The target is the bacterial Holliday junction resolvasome RuvABC endonuclease subunit.

Target sequence: MNKPTAFIGIDPGKSGAIALLAEDAAQVQVLDYPGTPDIAASIVRDWCAGFRVLLCALERVQAFPKQGASSTFVFGTNYGIWQGILATLGVPHVMPTPREWQKGLVRKTDGTDPKGRTLAVARRLFPPAQFPAVDISRKKHDGRADALLLAWWARKQTVSQ

Starting minibinder: MTRDERLRFHVRVAIRMLREGGAEEVPLNWEGKNVTLTLAPDDTTPNAEVEERFVALIERALQ

Predicted starting complex, target first:
């Protein structure tokens, strides 16, 4: 019995999210970061039990020089938690930059600011009538939108030329 | 997808990231091993040949 193929997208950070997108694009799940590493690991483990995860895109983010030391540490800790979970569970993953995964997917005409652009694109790809379990209806859901688009980018690698 | 097809898929993703995405290196976790893939910025080797090089590198690291 073969497991269906799926892709994972991760928007790191405590306000981030994780998404799963089946190869047929009909099955999608998105969850906010649960706040604890054990629950985060359980999510990935459960998805690996139900799907063959072909590729996970964990967004590579850049520290800005003006970021505070405490904020940088908290973010780095979360990023490391995801890397450790993926490595331990044997989930193949890459770390695309925002420029790389947005190329050809998110355009300036999609909105006036970066968060608005990714929300708009995600809402077009995952309309609520077709995907009622996907809630990206609010401005604060940009982490969910990013995770969904990262999963989409990972899936696109199977069909890109 | 066969195991070889999956490996080559990941290698092609890594090549795109190195040549088009601006990545200096691509760490890849494959079958429990971490392999870091790199390509010199001025390397003009065709992608198909780079693919064979990376596949061989990963397979050697597993054995």

All structures and binding effects described here are computed, not measured.

The first candidate carries E49I, in the binder's second helix, where E49 has no lasting contact with the target. This variant is predicted to bind far less tightly than the starting design, which remains the incumbent, or best design so far. No reliable bound arrangement is found, a result the contacts do not explain.

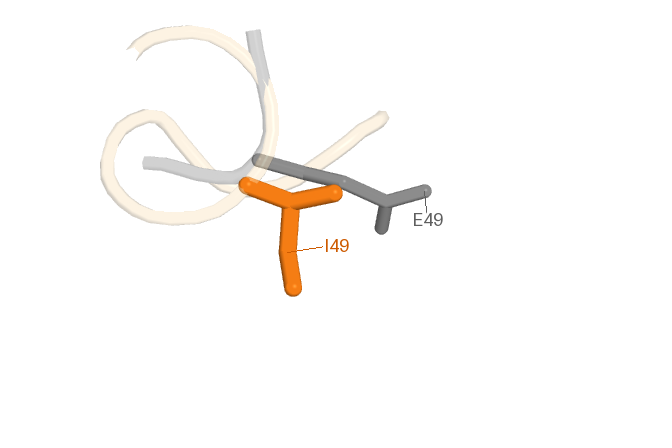
E49I, with no target residue near enough to draw; close-ups show the old side chain in gray, the new one in orange and target residues in blue. Throughout, dashed lines are the polar contacts of just the one model drawn; some don't hold up in repeat predictions, and the text doesn't count them.

Next comes W30F, on the binder's first strand, where W30 also lacks a regular target partner. The predicted hold is neither tighter nor looser, and the edit is set aside. F30 makes no stable contact either, which probably explains why the smaller ring matters so little.

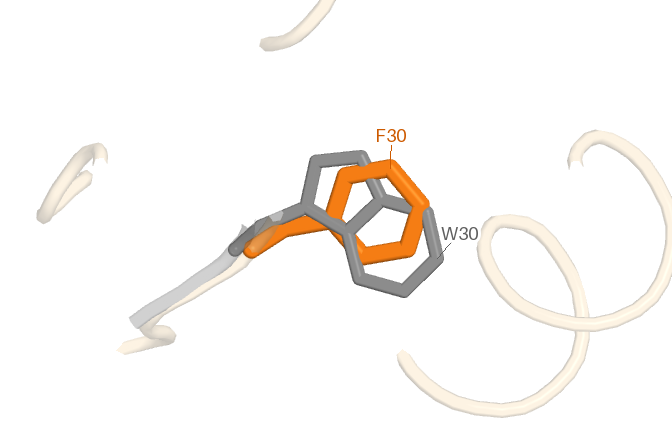
W30F, with no target residue close enough to show.

G21Q adds a side chain in the binder's first helix, where glycine only grazes target E100. Affinity is estimated to be lower than the incumbent's. The candidate cannot be placed with confidence; perhaps a side chain as long as glutamine is awkward to fit here.

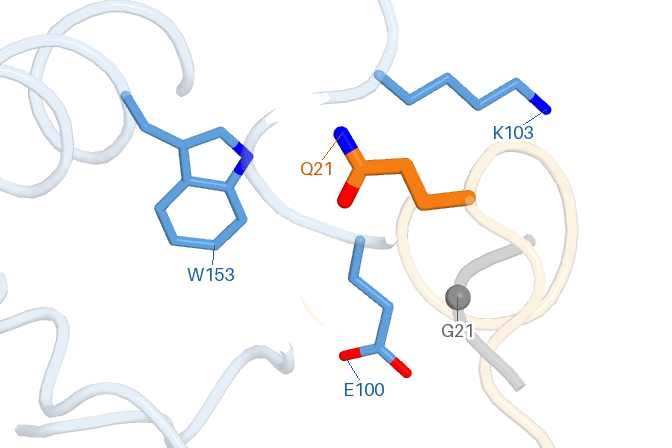
G21Q beside target E100, K103 and W153.

M1Y, R16P and N29S arrive together. Binder M1 rests on target L54, R16 hydrogen-bonds to target Q157, and N29 brushes target P92 and H93. With these edits, binding is expected to weaken greatly. No convincing complex emerges. Proline could both disrupt the first helix and remove the hydrogen bond, but its share of the loss is unknown.

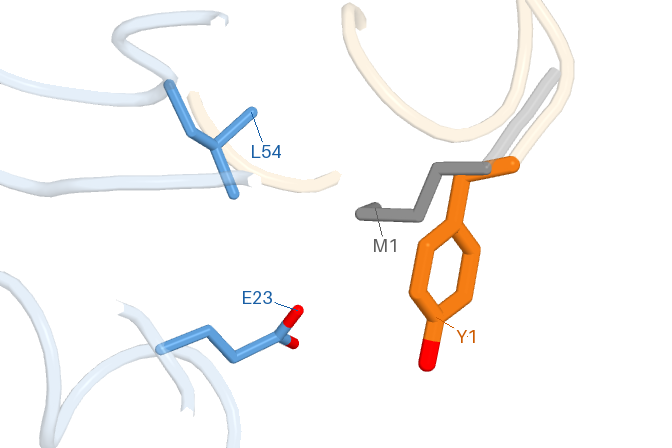
M1Y near target E23 and L54, with the variant laid onto the earlier design's pose.

Another candidate combines R6K, F9D and M17L along the first helix. Binder R6 touches target L54 near the like-charged target R52; F9 lies against target L54, L55, Q157 and T158; and M17 meets target V94, P96 and E100. Predicted recognition is much poorer, with no dependable binding mode. Putting a charged aspartate against leucines is a plausible cause, though the other edits may contribute.

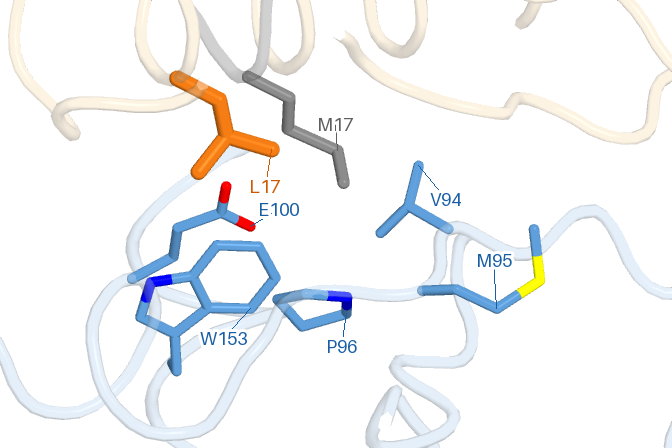
M17L with target V94, M95, P96, E100 and W153.

F9L, V13L and L28N alter that same phenylalanine, the binder valine touching target L55, V94 and Q157, and a strand leucine with no consistent target contact. Modelled binding goes down sharply, and the binder's placement becomes uncertain. Both new leucines are hydrophobic, so shape may matter, but L28N could also disturb the binder's own fold.

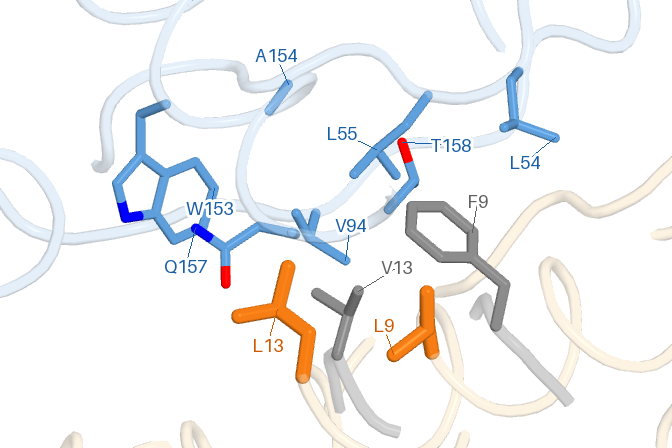
V13L and F9L among target L54, L55, V94, Q157 and T158.

F9I changes only the ring lying between target L54 and L55 and the target helix bearing Q157 and T158. Taken alone, it is expected to make binding far weaker than the incumbent's. No trustworthy complex is predicted. Isoleucine is oily but shorter and branched near the backbone, so it probably cannot cover the same surface.

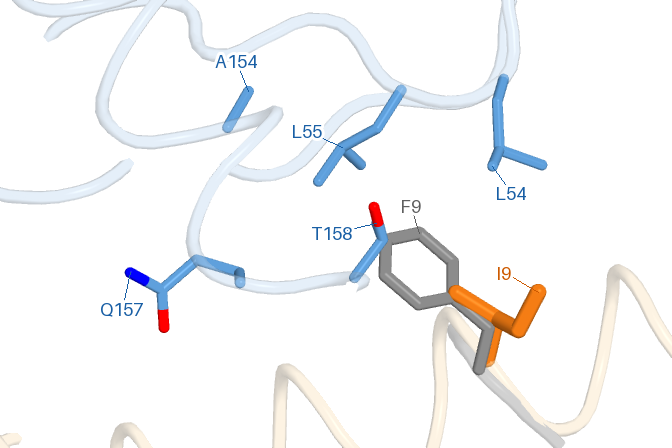
F9I with target L54, L55, A154, Q157 and T158.

R16E reverses the charge of the binder residue that hydrogen-bonds to target Q157. The computed effect is a looser hold, without a well-defined bound position. Glutamate lacks arginine's reach and its hydrogen-bond donors, and either loss could matter.

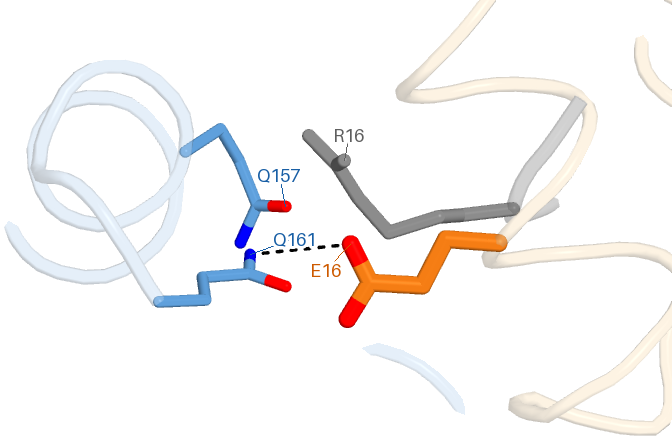
R16E near target Q157 and Q161.

M17Y replaces the binder methionine lying against target V94, P96 and E100. Estimated affinity is far below the incumbent's, and the candidate finds no clear seat on the target. A flexible methionine can presumably follow this surface where a rigid, bulky tyrosine cannot.

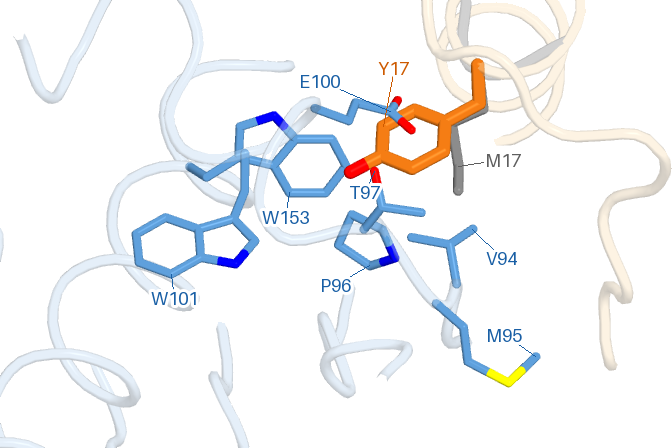
M17Y, with the variant laid onto the earlier design's pose, among target V94, P96, E100, W101 and W153.

F9T puts threonine in place of the binder ring that contacts target L54, L55, Q157 and T158. If it is introduced, binding is predicted to weaken, so the starting design is still the incumbent. The bound geometry is uncertain, but a small, partly polar residue seems a poor substitute for a broad aromatic face.

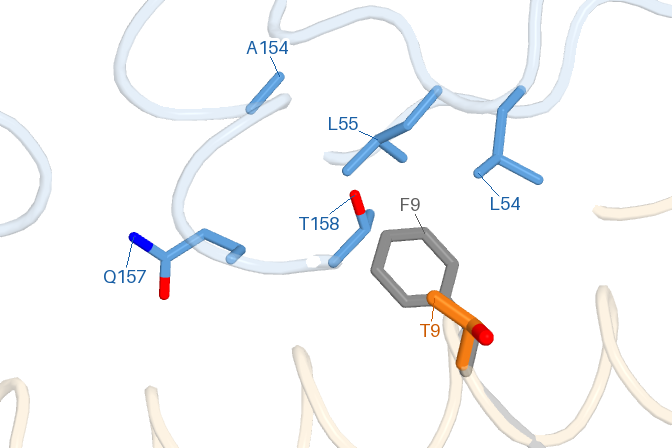
F9T with target L54, L55, A154, Q157 and T158.

L18F, G21D and W30F are tried together. Binder L18 and W30 have no persistent target contacts, while G21 skims target E100. Predicted recognition is better, and all three edits pass into a new incumbent.

D21 now rests against target E100, while neither phenylalanine gains a partner. Elsewhere, binder E25 forms a salt bridge with target R60, P27 leans on that same arginine, and N29 makes a backbone-to-backbone hydrogen bond with target H93. Binder V13 and M17 lose contact with target V94. The binder may have settled differently, but no single edit can be credited.

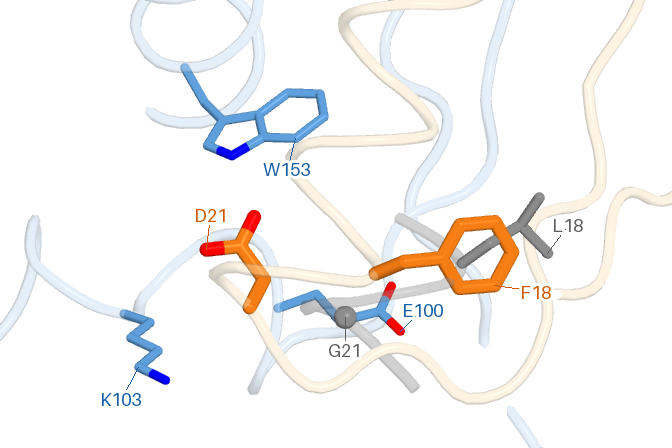
G21D and L18F with target E100, K103 and W153.

N34D adds a negative charge on the binder's second strand, where N34 has no sustained target contact. Computed binding goes up, and the edit is kept. D34 has no steady partner either, but binder A23 now meets target E100, L28 meets target V94, and P27 forms a backbone hydrogen bond with the backbone of target M95. The benefit appears indirect, perhaps through better seating of the first strand.

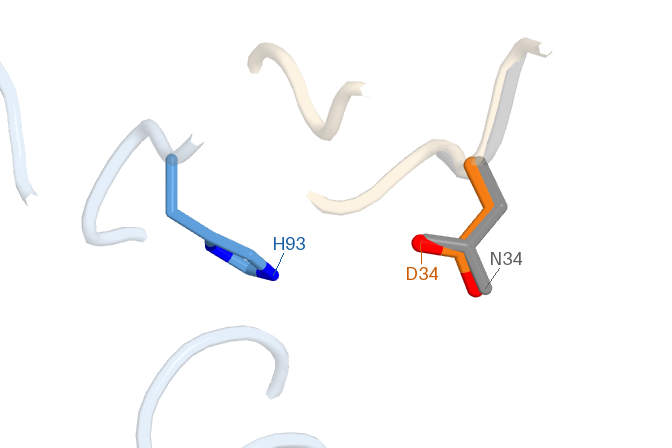
N34D with target H93.

R16Q shortens a binder arginine that now hydrogen-bonds to target Q157, touches target S160 and sits near the positive target K156. This variant is predicted to bind less tightly than the incumbent. Q16 only just reaches target Q157, suggesting that arginine's long-reaching contacts are worth more than any relief from charge repulsion.

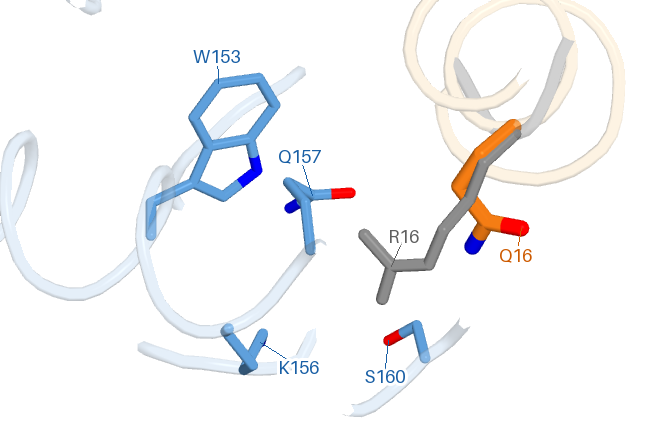
R16Q beside target W153, K156, Q157 and S160.

H10I replaces a first-helix histidine that hydrogen-bonds to the backbone of target L54 and touches target P92. The predicted hold is much tighter, and this candidate becomes the incumbent.

I10 nestles against target L55, P92 and V94. Binder M17 regains target V94 and F30 reaches target P92, although P27 loses its backbone bond to target M95. The patch around position 10 is nonpolar, so covering it with a hydrocarbon side chain probably more than repays the lost hydrogen bonds.

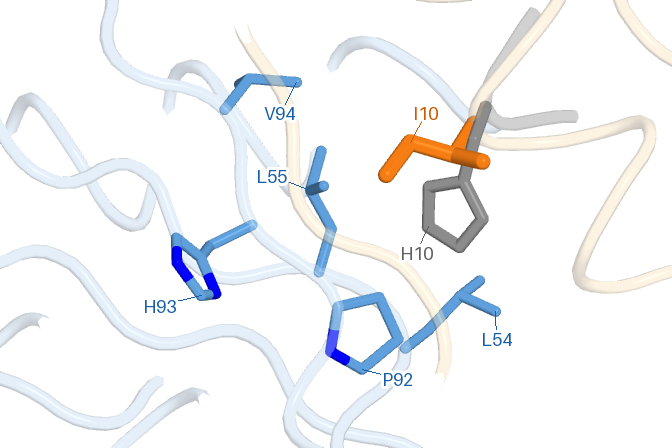
H10I among target L54, L55, P92, H93 and V94.

I10F, D34N and N47D change the isoleucine on target L55, P92 and V94, along with two binder residues lacking regular target contacts. Affinity is estimated to be lower than the incumbent's. F10 keeps those partners and adds target H93, but binder F9 loses target L55. The larger ring may crowd its neighbour; however, D34N also undoes an earlier gain, so the cause is unresolved.

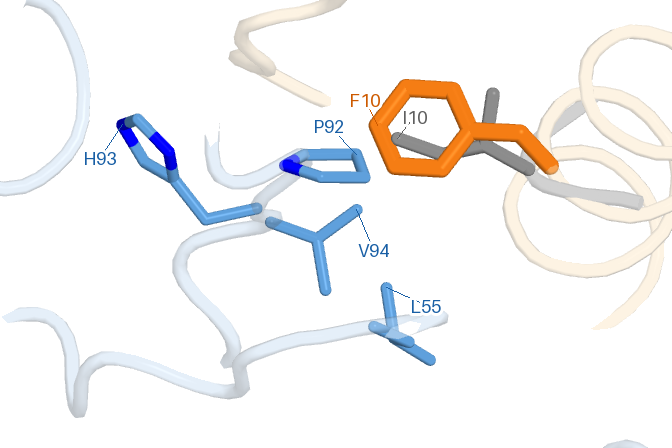
I10F with target L55, P92, H93 and V94.

F9I is now tried on this incumbent, where F9 still contacts target L54, L55, Q157 and T158. With the edit in place, binding is expected to weaken. I9 retains only target L54 and T158, while binder M1 loses target L54 and R16 no longer lies against target S160. This supports the idea that the ring spans a gap isoleucine cannot.

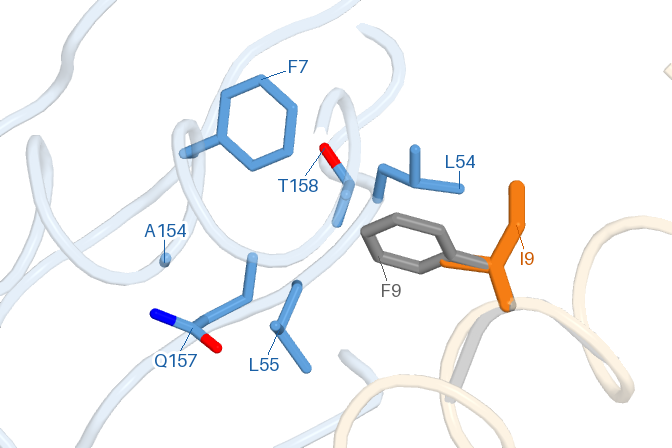
F9I among target F7, L54, L55, A154, Q157 and T158.

I10L comes with A48D and R53K. Binder I10 sits on target L55, P92 and V94, whereas A48 and R53, in the second helix, make no lasting target contact. Predicted recognition is about the same, and the incumbent stays. L10 only lightly touches target L55, P92, H93 and V94, but binder P27 recovers its backbone bond to target M95, which may compensate.

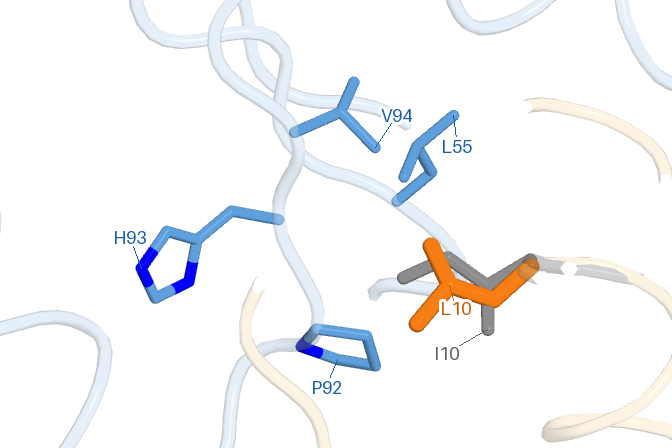
I10L with target L55, P92, H93 and V94.

I10W puts tryptophan where the binder's isoleucine meets target L55, P92 and V94. Modelled binding drops steeply, and no credible complex is found. The double ring is probably too large for a site that accommodates isoleucine or leucine.

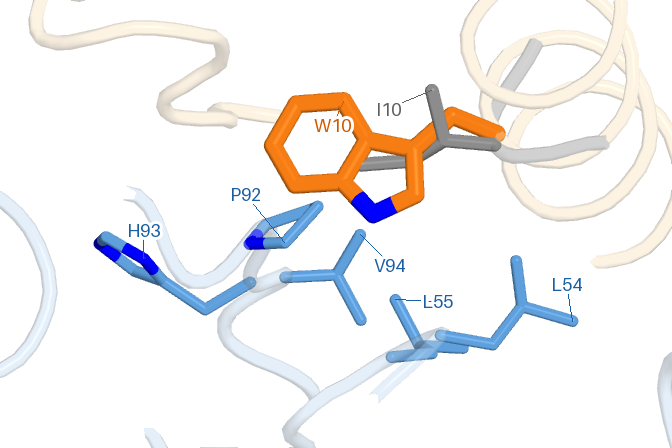
I10W among target L54, L55, P92, H93 and V94.

D21T removes the charge from the binder residue resting on target E100. This variant is expected to bind about as tightly as the incumbent, which is retained. T21 keeps that contact, suggesting that aspartate's charge is not essential. Binder E25 loses its salt bridge to target R60, and L28 parts from target V94, at no evident net cost.

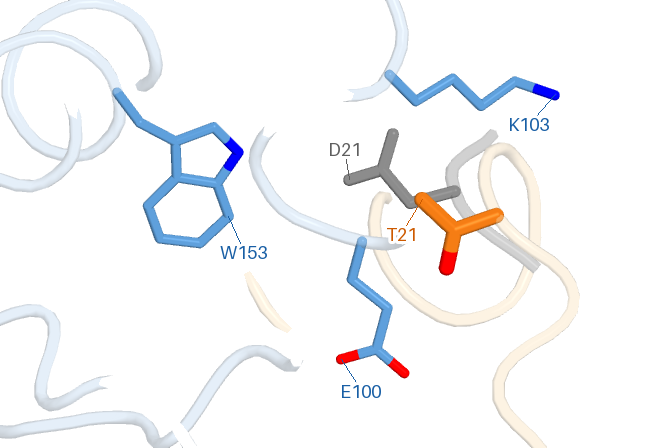
D21T beside target E100, K103 and W153.

The best design overall carries H10I, L18F, G21D, W30F and N34D. It is predicted to bind far better than the starting design, and its interface is modelled with confidence.

Final sequence: MTRDERLRFIVRVAIRMFREDGAEEVPLNFEGKDVTLTLAPDDTTPNAEVEERFVALIERALQ

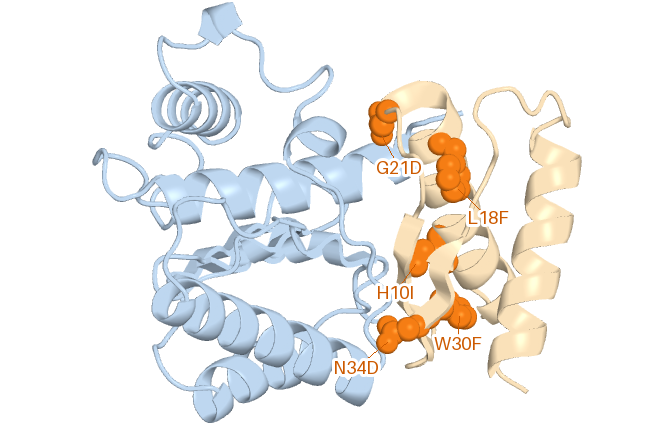
The final complex, with the target in pale blue, the binder in pale orange and side chains that differ from the start as orange spheres.

The predictions favor a binder whose first helix lays well-fitted hydrophobic side chains on target L54, L55 and the loop from P92 to P96. Binder position 9 does best with phenylalanine, which reaches from those leucines to target Q157 and T158. Position 10 favors a medium-sized aliphatic residue: isoleucine, or possibly leucine. Flexible methionine suits position 17, against target V94, P96 and W153, and a long hydrogen-bond donor, arginine, suits position 16, beside target Q157 and S160. Valine is the cautious choice at 13, whose only replacement came with other edits, while 21 accepts a short polar residue, aspartate or threonine, against target E100.

The binder's first strand completes the modelled interface, with P27, L28 and F30 lying along the target loop and N29 bonding backbone to backbone with target H93. Aspartate is favored at binder position 34 despite having no steady contact. The predictions argue against smaller side chains at 9, tryptophan at 10, tyrosine at 17 and shorter replacements for R16. They also disfavor isoleucine at 49, so even a position away from the interface cannot be assumed free to change.